Nanobody variants against the GST C-terminal domain of rice protein IN2-1 homolog B

The target is the GST C-terminal domain of protein IN2-1 homolog B from Oryza sativa subsp. japonica.

Target sequence: DSEKQQFAEELLAYTDAFNKASYSSIVAKGDVCDEAVAALDKIEAALSKFNDGPFFLGQFSLVDIAYVPFIERFQIFFSGIKNYDITKGRPNLQKFIEEVNKIHAYTETKQDPQFLLEHTKKRL

Starting nanobody, numbered sequentially like the target: DVQLVESGGGSVQAGGSLRLSCAASGRTFSINIMAWFRQAPGKEREFVVAILLETGLTSYADSVKGRFTISVDNAKDTVYLQMNSLKPEDTAVYYCAAIRLFSGDQPMRSYWGLGTQVTVSS

The two are predicted to dock like this:
Amino acid sequence: DSEKQQFAEELLAYTDAFNKASYSSIVAKGDVCDEAVAALDKIEAALSKFNDGPFFLGQFSLVDIAYVPFIERFQIFFSGIKNYDITKGRPNLQKFIEEVNKIHAYTETKQDPQFLLEHTKKRL
Amino acid sequence: DVQLVESGGGSVQAGGSLRLSCAASGRTFSINIMAWFRQAPGKEREFVVAILLETGLTSYADSVKGRFTISVDNAKDTVYLQMNSLKPEDTAVYYCAAIRLFSGDQPMRSYWGLGTQVTVSS
Repeated sequence: DSEKQQFAEELLAYTDAFNKASYSSIVAKGDVCDEAVAALDKIEAALSKFNDGPFFLGQFSLVDIAYVPFIERFQIFFSGIKNYDITKGRPNLQKFIEEVNKIHAYTETKQDPQFLLEHTKKRL
Repeated sequence: DVQLVESGGGSVQAGGSLRLSCAASGRTFSINIMAWFRQAPGKEREFVVAILLETGLTSYADSVKGRFTISVDNAKDTVYLQMNSLKPEDTAVYYCAAIRLFSGDQPMRSYWGLGTQVTVSS
């Protein structure tokens, strides 16, 4: 609990650096840069910290919610722009993405269709 | 900046229900995440629930799963927390939080309301 809370604070603080390294690589000319690879490797390692589930703190938490929009965008951007699959060689990240997608599918099926439609239409 | 105002707190008997509201104003278009936290007397502030506004992706603390439900009215920039089957241990000041994630060269930032008191009697 205390260990998970401390790690959550570290991961939330790291979001700026992770996002900056990844976006910088995506917009630069050439292949994926070392800084982005290192940032992705750090996220891969962070996902192994706890063994009670596939998410950053094991169980699904605010930390995951903070990283999901960027991880999903970066998977698309690196694949489409750099021909680089961020999940190749990163099995924890692969599993994370798979399990998050299950949550989205379940939520859309179980939740009020009006609520889901409103959020889909009003993208920020 | 973003301002958050909570309302709907009060006193209720165990087993009862309350609905909290959090009205957001200011530069709300940049907010990615809305959340509720709570702080009981003598305890640290603890996470209750968060929702990613873009997709509706939601995470609840284990202690409130099945009893609390977050919902969002984007047209009014308002987030609700429906609290059912309330227990004395839910007694706390409930805080609304908004999180702007990294964008361009703007770092992540969080915004907090002043809180609303919820008291659950045995």

All structures and binding effects described here are computed, and none has been measured.

Q: What does I31->P + L53->R + F102->Q, one edit in each CDR loop, do to the starting nanobody?

A: It is predicted to be very harmful, so the start remains the reference, the best design so far. Binder F102 lies against target D16, N19 and K20, while binder I31 and L53 have no lasting contacts. The variant cannot be placed reliably on the target. Losing the aromatic ring is a plausible cause, though proline could also distort CDR1.

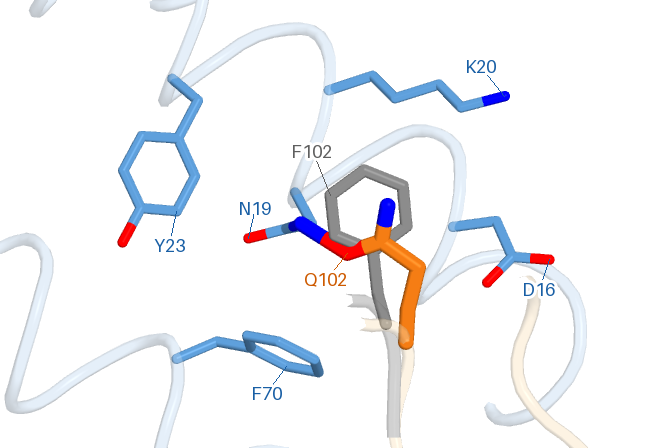
Binder edit F102->Q beside target D16, N19 and K20, with the old side chain gray, the new one orange and target residues blue. Here and below, any dashes link polar atoms that lie close in one sampled model; the text follows the consensus of the predictions, so the two can differ.

Q: How does A50->L + T58->S + L101->M, in CDR2 and CDR3, compare with the reference?

A: This variant is predicted to be strongly harmful and is dropped. Binder L101 rests on target A66 and F70, and binder A50 and T58 both graze target I65. No dependable binding mode emerges after the edits. Leucine may crowd position 50, or flexible methionine may fit the nonpolar patch less well.

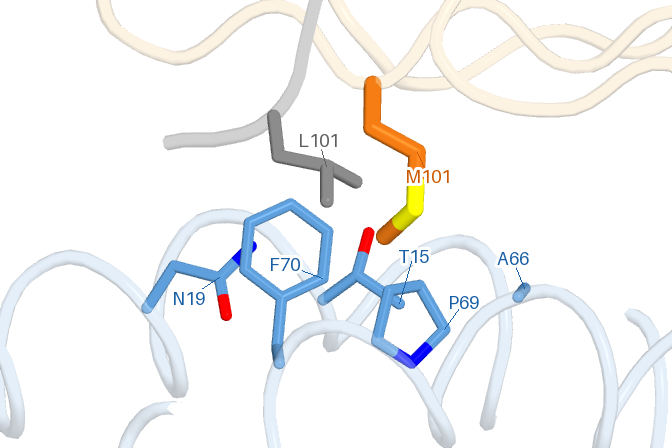
Binder edit L101->M near target A66, P69 and F70.

Q: What follows from L52->N in CDR2 together with M108->S + S110->F in CDR3?

A: The set is predicted to be very harmful, and the reference stands. Binder L52 covers target P69, and binder M108 touches target L12 while making a backbone hydrogen bond to target D16. The new contacts are uncertain, but replacing both nonpolar side chains with polar ones probably costs hydrophobic packing.

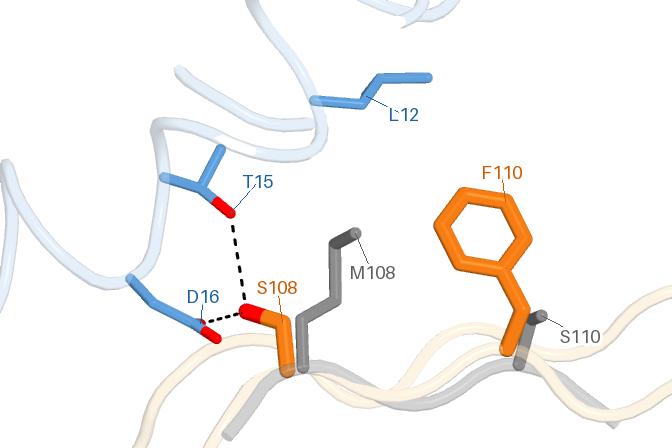
Binder edits M108->S + S110->F with target L12, T15 and D16.

Q: What happens with E54->Q + G56->R in CDR2 and S110->F in CDR3?

A: It is predicted to be helpful and becomes the reference. Binder E54 gives up a salt bridge to target R73, and Q54 only brushes target R73, T109 and Q111. Binder R56 grazes target T109, and binder F110 gains light contact with target L12 and L62.

These faint contacts do not explain the gain. The nanobody also shifts, moving its T55 and L57 from target H104 to target Y106, and no single edit can take the credit.

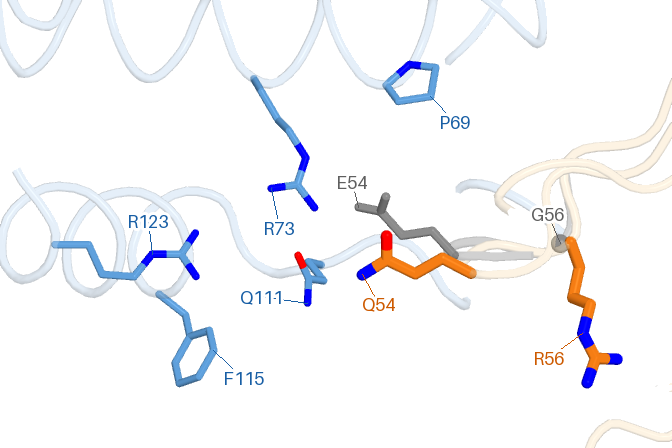
Binder edits E54->Q + G56->R near target P69, R73 and Q111.

Q: How does the reference respond to I33->T + A50->S + L52->Y in CDR1 and CDR2?

A: The edits are predicted to be severely harmful and are not kept. Binder I33 sits on target I65 and A66, and binder L52 on target P69, all along a nonpolar helical surface. The variant has no trustworthy placement. Hydroxyl groups at 33 and 50 may suit this surface poorly, and tyrosine may be too large at 52.

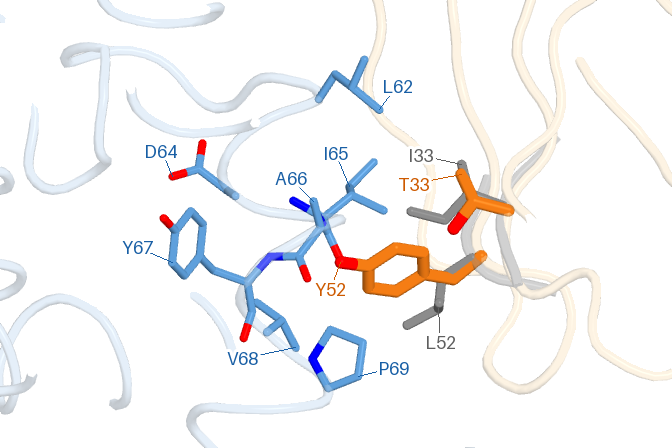
Binder edits L52->Y + I33->T, overlaid on the reference pose, with target I65, A66 and P69.

Q: What is the effect of A50->M + S59->H + P107->N?

A: It is predicted to be very harmful, leaving the reference unchanged. Binder S59 in CDR2 hydrogen-bonds to the backbone of target F60 and fits against target S61 and I65, whereas binder A50 and P107 make only glancing contact. Where the variant binds is unclear. Larger side chains at 50 and 59 may prevent the close approach that serine's bond needs.

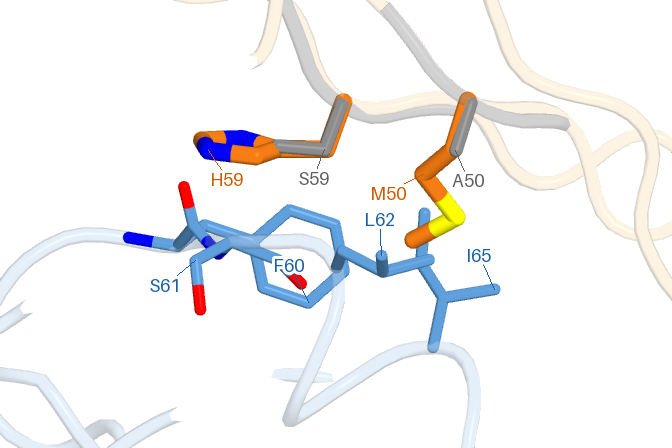
Binder edits S59->H + A50->M, overlaid on the reference pose, with target F60, S61, L62 and I65.

Q: How does R56->S + L101->Y + F102->N fare?

A: This combination is predicted to be strongly harmful and is set aside. Binder L101 meets target A66 and F70, while binder F102 spans target D16, N19, K20 and Y23. With no reliable complex to inspect, one possible reading is that tyrosine overfills the first site while asparagine covers too little of the second.

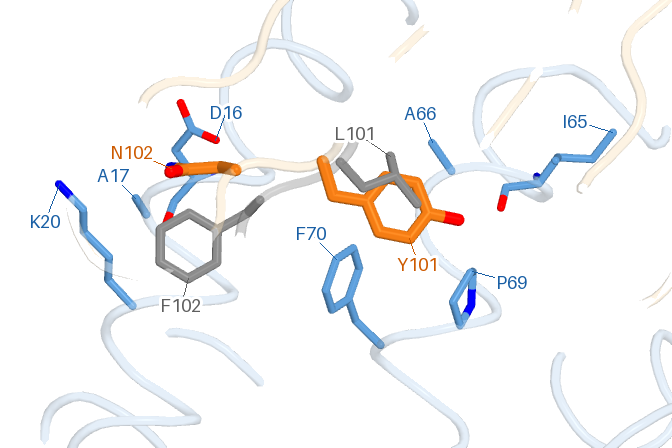
Binder edits F102->N + L101->Y, overlaid on the reference pose, with target D16, K20, A66 and F70.

Q: What does T55->L + L101->A + F110->M do?

A: It is predicted to be very harmful, so the reference stays. Binder T55 lies against target Y106 and K110 and has a backbone hydrogen bond to target T109. The variant's contacts cannot be assigned. Alanine at 101 removes most of the side chain that reaches target A66 and F70, a likely cost, although the other edits may contribute.

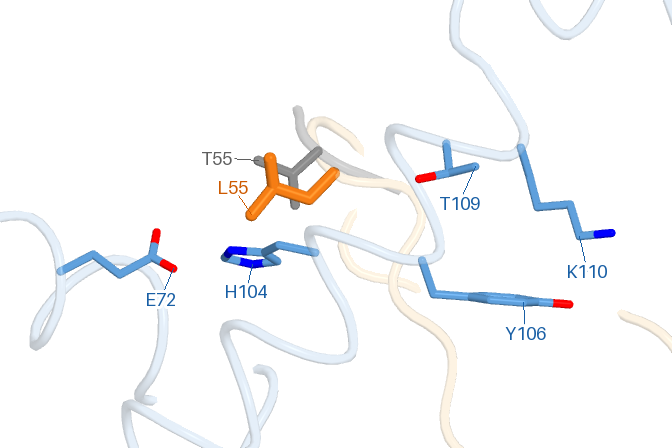
Binder edit T55->L among target E72, Y106, T109 and K110.

Q: What comes of L57->I + T58->V + F110->L?

A: The variant is predicted to be severely harmful and is discarded. Binder L57 in CDR2 nestles among target F60, I65, V68, I103 and Y106, while binder T58 and F110 are peripheral. No convincing pose remains. Isoleucine branches closer to the backbone than leucine, so it may have the right chemistry for this hydrophobic cluster but an unsuitable shape.

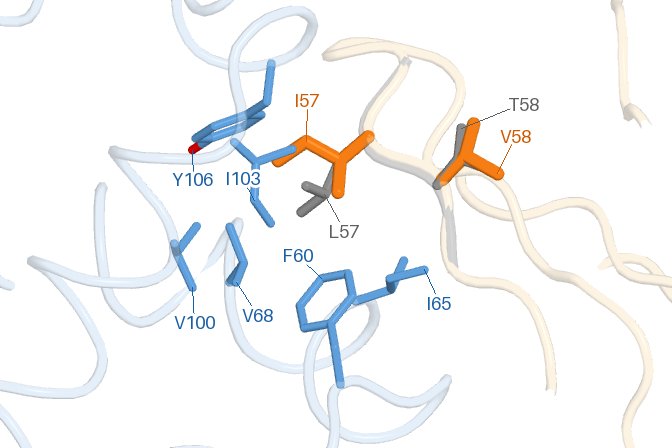
Binder edits L57->I + T58->V, overlaid on the reference pose, with target F60, V68, I103 and Y106.

Q: How does S59->M + L101->M + F102->K compare?

A: It is predicted to be strongly harmful, and none of it is carried forward. The bound arrangement is unresolved, but methionine at 59 lacks the hydroxyl that can bond to the backbone of target F60. Lysine at 102 replaces a flat ring with a positive charge, which could pair with target D16 but could also repel target K20.

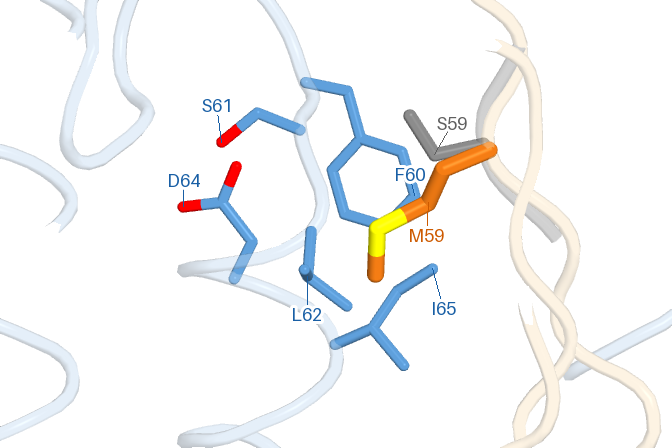
Binder edit S59->M, overlaid on the reference pose, with target F60, S61 and I65.

Q: What is the result of T55->Y + T58->W + L101->I?

A: It is predicted to be harmful, and the reference holds. Binder Y55 keeps threonine's contacts and adds a hydrogen bond to target E72, while binder W58 still only skims target F60 and I65. Binder I101 retains target F70 but trades target A66 for P69.

Elsewhere, CDR3 gains contacts with target D16 and N19, but binder L57 and S59 lose target I65, and binder I99 loses target L62. These losses need not be the cause, and the contacts give no clear explanation.

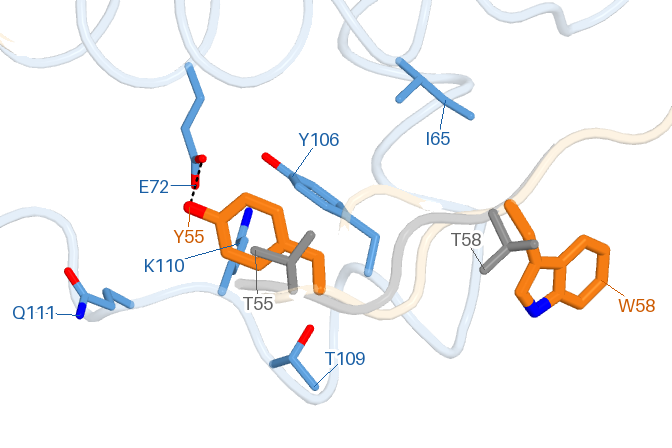
Binder edits T55->Y + T58->W with target I65, E72, Y106 and T109.

Q: Where does A50->I + S59->T + M108->H stand against the reference?

A: It is predicted to be very harmful and is not adopted. Binder A50 and S59 sit by target I65, and binder M108 leans on target L12, but their replacements cannot be located with confidence. Branched side chains may crowd 50 and 59, even though threonine keeps a hydroxyl, and polar histidine may be a poor neighbour for target L12.

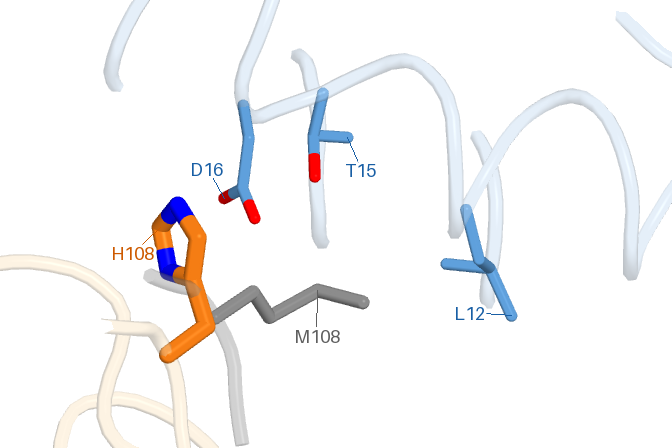
Binder edit M108->H, overlaid on the reference pose, with target L12, T15 and D16.

Q: What happens with Q54->E + F102->W + M108->L?

A: These edits are predicted to be helpful, and the variant becomes the reference. Binder E54 restores the salt bridge with target R73. Binder W102 lays a larger ring over the same target residues, D16, N19, K20 and Y23. Binder L108 keeps the backbone bond to target D16 but loses the packing against target L12. The charge pair and the broader ring are both plausible contributors, though neither is tested alone.

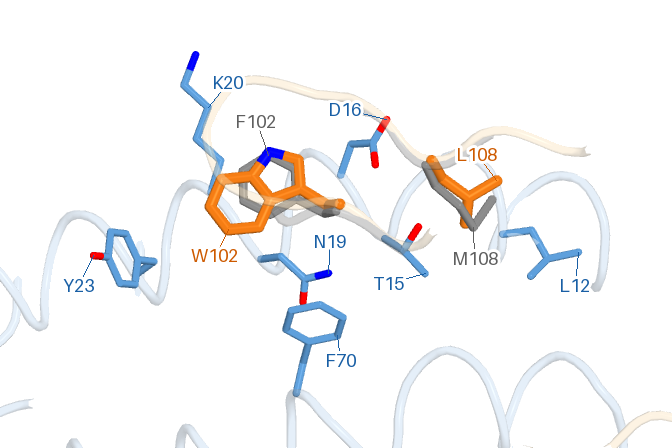
Binder edits F102->W + M108->L with target L12, D16, N19, K20 and Y23.

Q: What is the effect of F29->S + T58->I + L108->A?

A: It is predicted to be strongly harmful, so the reference stays. Binder position 29 still has no lasting target contact, 58 still skims target F60 and I65, and 108 keeps its backbone bond to target D16. The contacts therefore do not explain the result. The larger F29 and L108 may help support the nanobody's own loops.

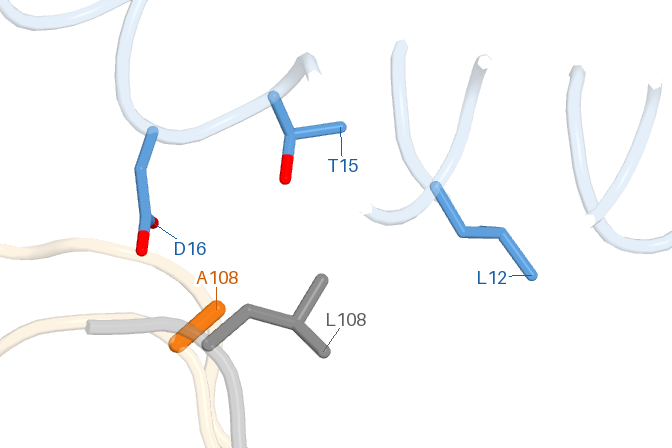
Binder edit L108->A beside target L12, T15 and D16.

Q: How does T55->H + W102->Y + F110->V fare?

A: The set is predicted to be helpful and gives a new reference. Where binder T55 rests on target K110, H55 hydrogen-bonds to target E72 and T109 and lies against target Y106. Binder Y102 keeps target D16, N19 and K20 but loses Y23, and binder V110 has no lasting target contact.

Binder L52 gains target I65 as binder L57 and S59 lose it, binder I99 loses target L62, and binder E54 comes near the like charge of target E72. Histidine's compact ring, able to donate and accept hydrogen bonds, may outweigh these costs, though its effect is not isolated.

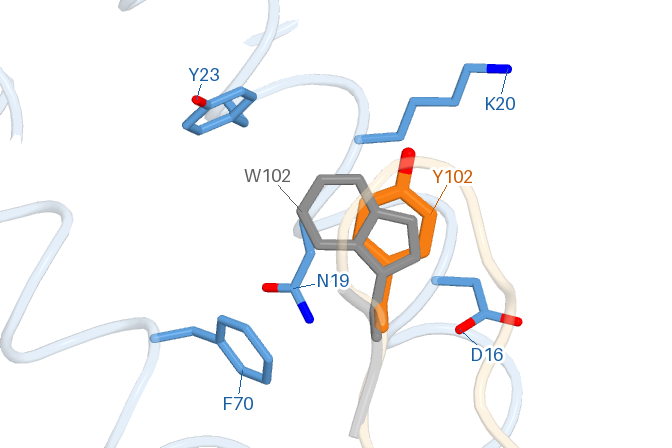
Binder edit W102->Y with target D16, N19, K20 and Y23.

Q: What follows from H55->T + S103->Q + L108->A?

A: This variant is predicted to be very harmful and is dropped. The nanobody shifts, and binder T55 meets target H104 in place of E72, T109 and Y106. Binder I33 also loses target L62, and binder L52 loses target I65. Contacts at binder 103 and 108 are unchanged. Losing histidine's bonds probably matters, but alanine at 108 may again contribute.

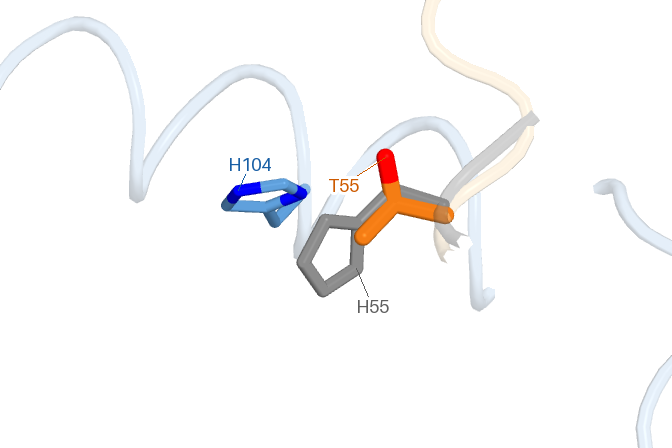
Binder edit H55->T near target H104, with the reference overlaid on the variant's pose.

Q: What does H55->T + Y102->W + Q106->R do?

A: It is predicted to be strongly harmful, and the reference stands. Binder T55 offers only a backbone bond to target T109, giving up target E72 and Y106. Binder W102 regains target Y23, and binder R106, like the glutamine it replaces, has no lasting contact. Some packing on target L62 and I65 returns and binder E54 no longer crowds target E72, yet the variant ranks far lower. This again suggests that H55 matters, although the other edits cannot be excluded.

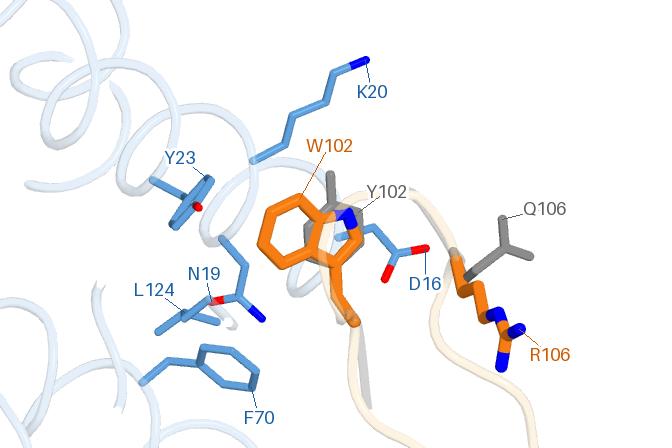
Binder edits Y102->W + Q106->R with target D16, N19, K20 and Y23.

The best design overall comes from T55->H + W102->Y + F110->V. It differs from the start by T55->H + G56->R + F102->Y + M108->L + S110->V and is predicted to be far better, with a confidently modelled interface.

Final nanobody: DVQLVESGGGSVQAGGSLRLSCAASGRTFSINIMAWFRQAPGKEREFVVAILLEHRLTSYADSVKGRFTISVDNAKDTVYLQMNSLKPEDTAVYYCAAIRLYSGDQPLRVYWGLGTQVTVSS

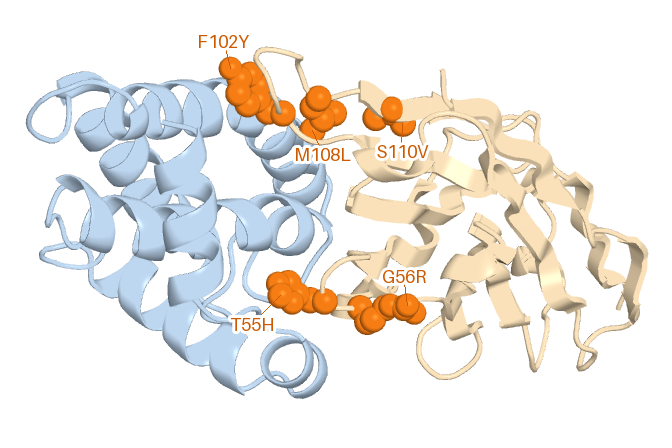
The whole final complex, with the target pale blue, the binder pale orange and side chains that differ from the start as orange spheres.

Against this target, the predictions favor a nonpolar core in which binder I33, F47, L52 and L101 cover target L62, I65, A66, P69 and F70, and binder L57 fits among target F60, V68, I103 and Y106. Around it, they favor serine at binder 59 for the backbone of target F60, histidine at 55 for target E72 and T109, and an aromatic ring at 102 across target D16, N19 and K20. Glutamate at binder 54 pairs with target R73, although one improved variant does without it. Leucine or methionine suits binder 108, whose backbone bonds to target D16.

The predictions disfavor enlarging binder 50 or 59, placing polar groups at 33 or 52, replacing leucine at 57 or 101, removing the ring at 102 and shrinking 108. Every variant combines several edits, so each of these preferences is an inference.